# A minibinder against SH3 domain-binding glutamic acid-rich-like protein

The starting design is a 78-residue minibinder with three helices and a single strand. It inserts that strand between two strands of its target, SH3 domain-binding glutamic acid-rich-like protein, and rests its helices on the neighbouring surface.

Target sequence: MPIIPATWKAEIIKKKQQDVLGFLEANKIGFEEKDIAANEENRKWMRENVPENSRPATGYPLPPQIFNESQYRGDYDAFFEARENNAVYAFLGLTAPPGSKEAEAQAKQQA

Starting binder sequence: PSSSSKFFNKNGIIIIGVPFDSKLFKELLKYFEKIPSTEKEMEKAFKKFKKDYKKKHGKLSPKEKNYYETAKIILLNA

The binder's strand, Ile13 to Gly17, forms backbone hydrogen bonds with target Glu32 and Lys34 on one side and Gln65 and Phe67 on the other. Helix 1 faces the target's N-terminal region, and helix 3 crosses target Ile36 and Ala37. All structures and effects on binding described here come from computational prediction, not measurement. Each mutant is built on and compared with the best design so far, called the template.

## Helix 3 and the adjoining loops

The A78P mutant is predicted to lose affinity. The binder's terminal Ala78 lies against target Lys9 and hydrogen-bonds to it through the backbone. Proline only grazes that lysine, and the bond passes to binder Asn77. Binder Ser37 also loses its hydrogen bonds to target Ile4, suggesting that the rigid ring disturbs the wider pose. Alanine stays.

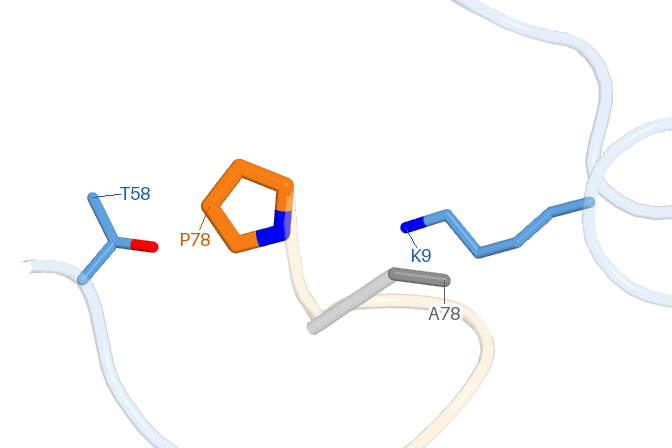
A78P near target Lys9 and Thr58, with the old binder overlaid on the new pose (old side chain gray, new orange, target residues blue). These views use one predicted model apiece and draw its polar contacts as dashes; a bond that most other predictions lack is treated as absent in the text.

For the V18P/T70V mutant, the predicted verdict is a severely impaired binder. In the template, Val18, just past the strand, makes a backbone hydrogen bond to target Gln17, while Thr70 in helix 3 bonds to target Arg43 and the Ile36 backbone. Proline constrains the main chain and valine lacks threonine's hydroxyl, so either could be responsible. The mutant has no reliable pose from which to read new contacts, and it is set aside.

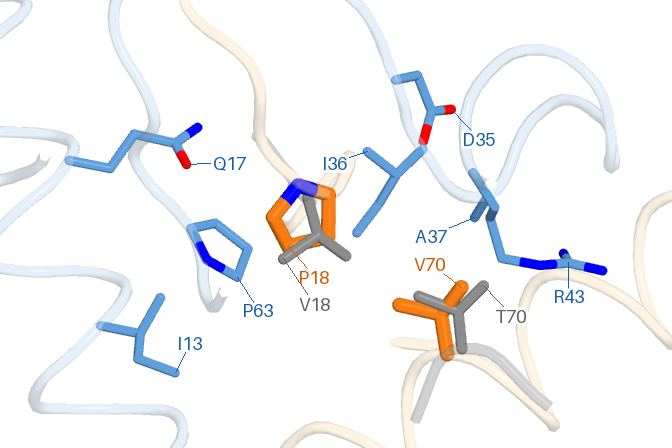
V18P and T70V with target Ile13, Gln17, Asp35, Ile36, Ala37, Arg43 and Pro63.

With Y67E, the binder is expected to hold the target much more strongly. Tyrosine and glutamate both lie against target Ala37 from helix 3, and neighbouring binder Asn66 gains a contact with target Glu40. A flexible polar side chain may let the helix settle better than a bulky ring does, but the contacts do not explain so large a gain. This mutant becomes the template.

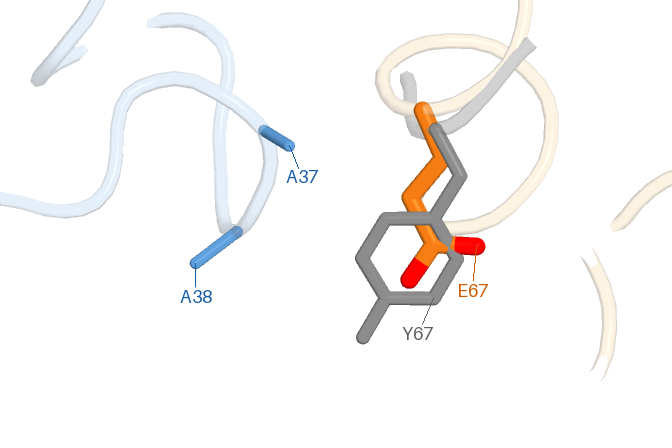
Y67E beside target Ala37 and Ala38.

## The inserted strand

The I16Y/N77H mutant is computed to be beneficial. Like isoleucine, Tyr16 bonds to the backbone of target Gln65 and meets target Lys34, Trp45, Met46 and Phe67. It gives up packing with Gln65 but reaches Ile36 and Asn42. At the end of helix 3, His77 only brushes target Thr58 and Tyr60, whereas asparagine rested on Tyr60. Fuller occupation of a largely hydrophobic pocket is a plausible cause, though neither mutation is tested alone. Both enter the template.

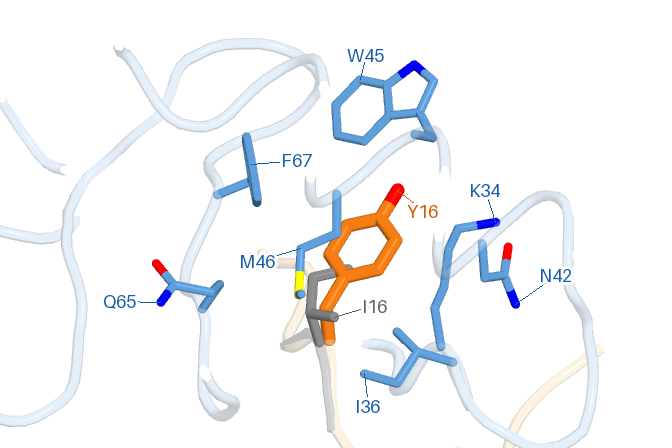
I16Y among target Lys34, Ile36, Asn42, Trp45, Met46, Gln65 and Phe67.

The model estimates that I14Y leaves binding essentially unchanged. Tyrosine preserves this strand position's backbone bond to target Phe67 and its packing with Lys34 and Glu69, and adds Glu32. These charged neighbours probably offer a ring little extra burial. The template keeps Ile14.

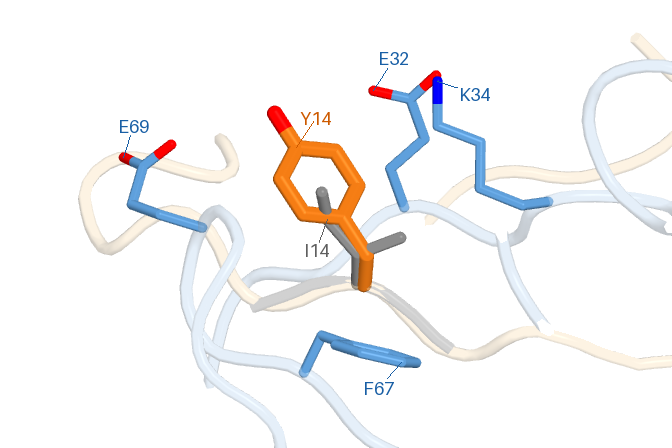
I14Y with target Glu32, Lys34, Phe67 and Glu69.

## Around the strand

In the K6R mutant, predicted recognition of the target is intact. Neither lysine nor arginine makes a lasting target contact from the binder's N-terminal loop, and the charge is conserved. Lys6 remains.

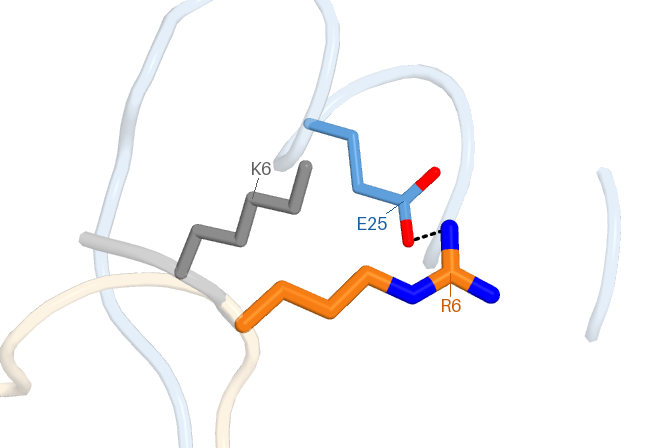
K6R near target Glu25.

The L75F mutant keeps its predicted affinity. Leu75 in helix 3 skims target Ala6, Thr7, Lys9 and Ala10, and phenylalanine sits more firmly on all but the lysine. Binder Ile73 meanwhile leaves target Arg43, which may offset the gain. The mutation is not retained.

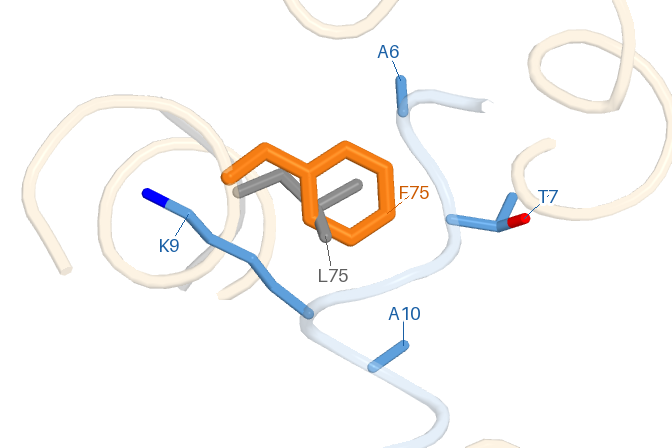
L75F against target Ala6, Thr7, Lys9 and Ala10.

For S5R/G17T, the computed verdict is an equivalent binder. In the N-terminal loop, Arg5 trades serine's hydrogen bonds to target Phe31 for a salt bridge with Glu25. At the strand's end, Thr17 keeps glycine's backbone bonds to target Lys34 and Ile36, meets Gln17 and hydrogen-bonds to Glu33. New polar bonds must repay the cost of displacing water, which may be why nothing is gained. The template stands.

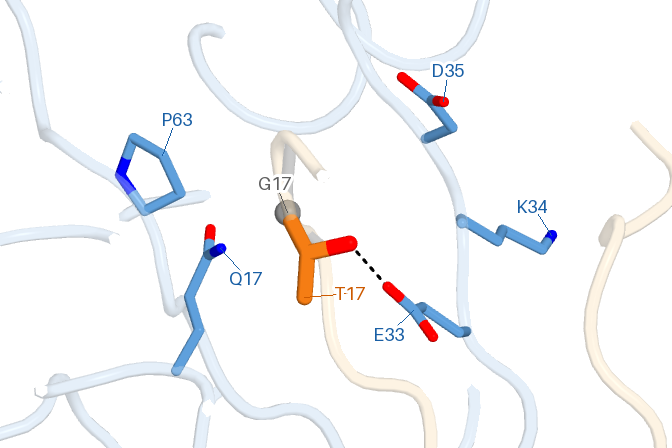
G17T with target Gln17, Glu33, Lys34, Asp35 and Pro63.

With F25M, the binder is expected to bind about as strongly. Phe25 in helix 1 rests on target Ala37, which methionine scarcely reaches, and binder Phe20 loses target Ile13. These contacts seem to have some slack. Phenylalanine stays.

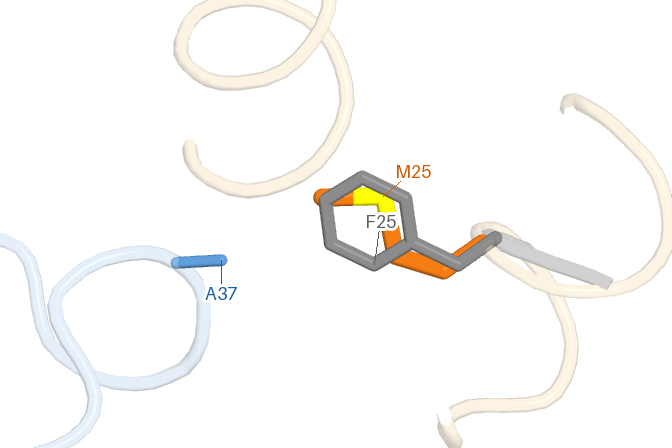
F25M beside target Ala37.

The E69W mutant is predicted to be inconsequential. Glu69 in helix 3 has no stable partner, whereas tryptophan lies against target Arg43 and Tyr60, both suitable neighbours for an indole. However, binder Thr70 loses its packing on target Ile36, and Ile73 on Arg43, so contact appears merely redistributed. Glu69 is kept.

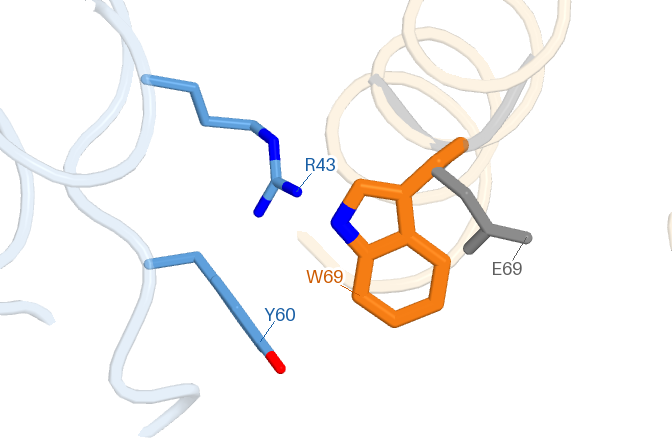
E69W against target Arg43 and Tyr60.

The model finds no appreciable change in binding for N9G/E33K. Loop residue Asn9 lies on target Phe31; glycine only grazes Gly30, although binder Asn11 gains a hydrogen bond to the Gly30 backbone. Position 33 in helix 1 remains at the fringe of target Pro5 and Thr7, probably too distant for its charge reversal to matter. Neither mutation is adopted.

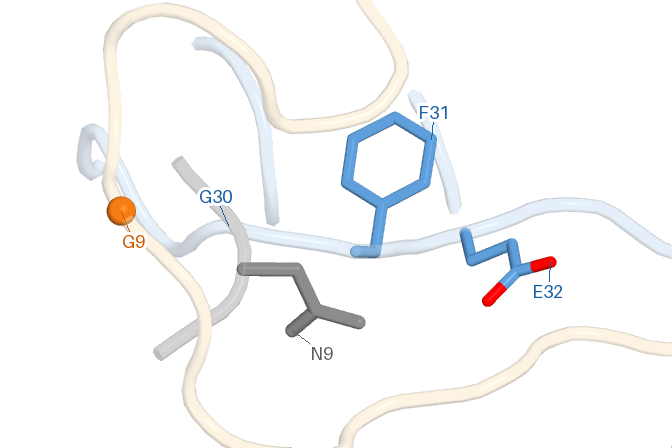
N9G near target Gly30, Phe31 and Glu32.

## Helix 1 and the target's N-terminal region

In the L29F/F32M mutant, modelled recognition is preserved. Both positions lie in helix 1. Phe29 firms up leucine's faint contacts with target Thr7 and Ala10, while Met32 covers target Ala6 as phenylalanine did. This patch apparently accepts different large nonpolar side chains. The template is unchanged.

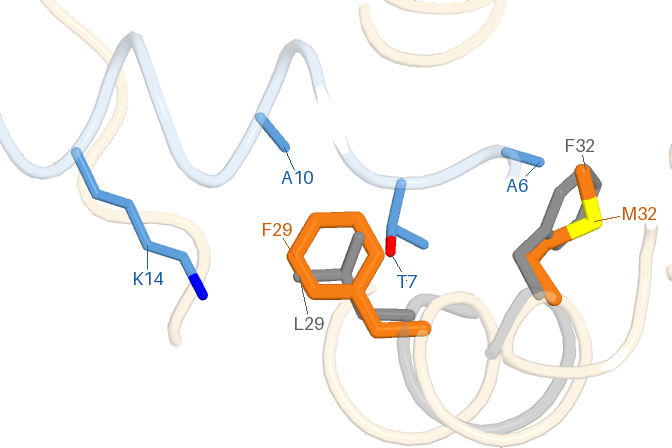
L29F and F32M with target Ala6, Thr7, Ala10 and Lys14.

The F32P/E67L mutant suffers a large loss of predicted affinity. Pro32 abandons target Ala6 and barely reaches Thr7. Leu67 still meets target Ala37 and adds a backbone bond to it, but binder Val18 and Phe25 lose that alanine. Proline may distort helix 1, and leucine removes the glutamate that helped earlier; their shares cannot be separated. Both are discarded.

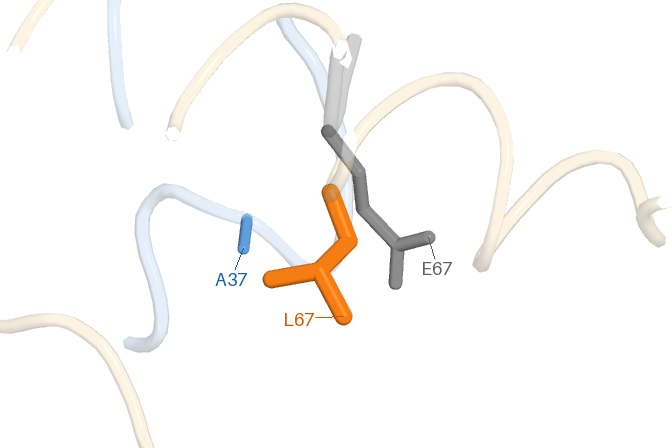
E67L beside target Ala37.

For N9Q/F32N, the predicted verdict is an impaired binder. Gln9 exchanges packing on target Phe31 for a backbone bond with Gly30. Asn32 hardly touches target Ala6, and binder Ile35 and Ser37 lose their backbone bonds to target Ala6 and Ile4. Since glycine at 9 and methionine at 32 are tolerated in other pairs, lost nonpolar cover at 32 is the likelier cause, though it is not isolated. The template stands.

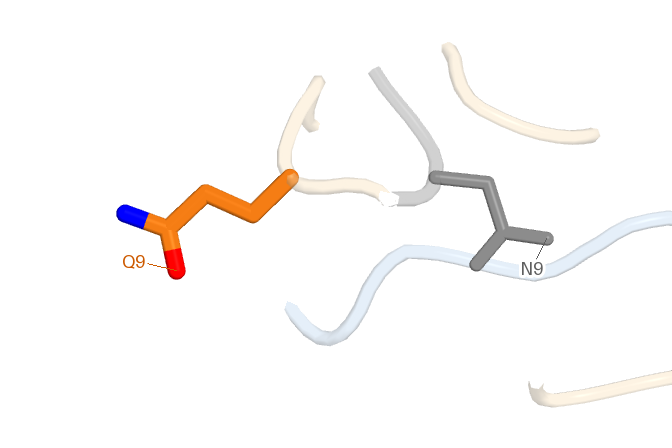
N9Q, with the old binder overlaid on the new pose and no target residue near enough to draw.

## The binder's N-terminus and the start of the strand

With S4Y, binding is expected to be about as strong. Ser4 brushes target Phe31, whereas tyrosine leans on Glu32. A ring on a probably mobile tail, beside a charged residue, seems to add little. Serine remains.

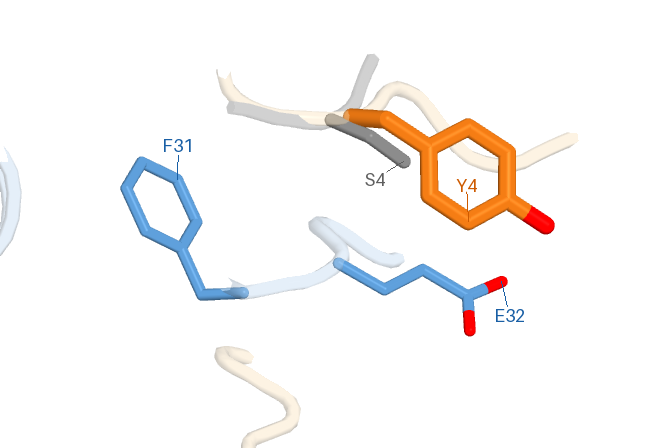
S4Y near target Phe31 and Glu32.

The S3R/I13Y mutant is computed to be neutral. In the tail, Ser3 only skims target Glu32, while Arg3 forms a salt bridge and a backbone bond with Glu33. In the strand, Tyr13 keeps isoleucine's contacts with target Phe31, Asn68, Leu92 and Leu94, adds Ile29 and hydrogen-bonds to the Leu92 backbone. The contacts do not explain the lack of gain, and neither mutation is kept.

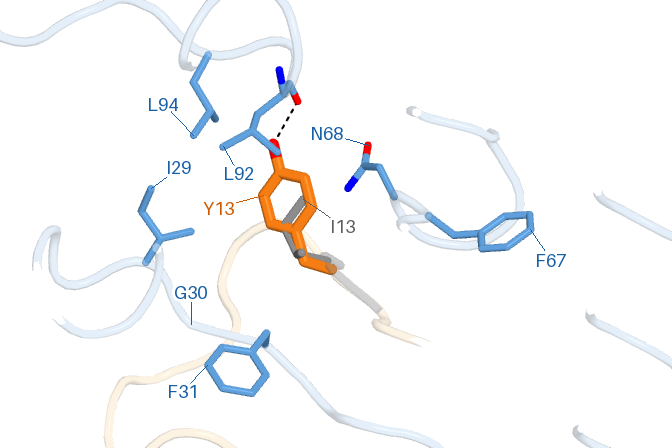
I13Y among target Ile29, Gly30, Phe31, Phe67, Asn68, Leu92 and Leu94.

## What the target asks of a binder

The best design carries I16Y, Y67E and N77H. It is predicted to bind far better than the start, with a confidently modelled interface.

Final binder sequence: PSSSSKFFNKNGIIIYGVPFDSKLFKELLKYFEKIPSTEKEMEKAFKKFKKDYKKKHGKLSPKEKNEYETAKIILLHA

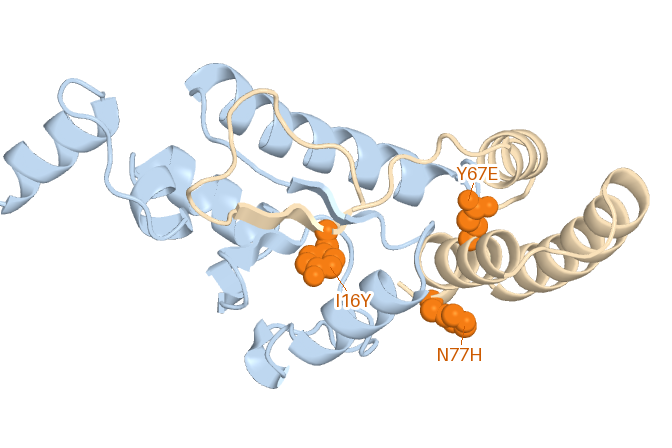
The final complex, with the target pale blue, the binder pale orange and the side chains changed from the start as orange spheres.

The predictions favor a binder strand paired with the target along both edges and bearing large, mostly nonpolar side chains. Ile13 faces target Phe31, Leu92 and Leu94, Ile15 faces Leu21, Leu24 and Ile66, and Tyr16 occupies the pocket by Trp45 and Met46, although its benefit is seen only together with His77.

On the binder's helices, they favor glutamate over tyrosine at 67, beside target Ala37, which is the clearest single gain. They also support keeping Thr70 against target Ile36 and Ala37, and phenylalanine or methionine at 32 over target Ala6.

They disfavor proline at binder position 78 and, on the evidence of paired mutations only, proline at 18 or 32, asparagine at 32, leucine at 67 and valine at 70. Extra rings and salt bridges around the rim add contacts without improving predicted binding.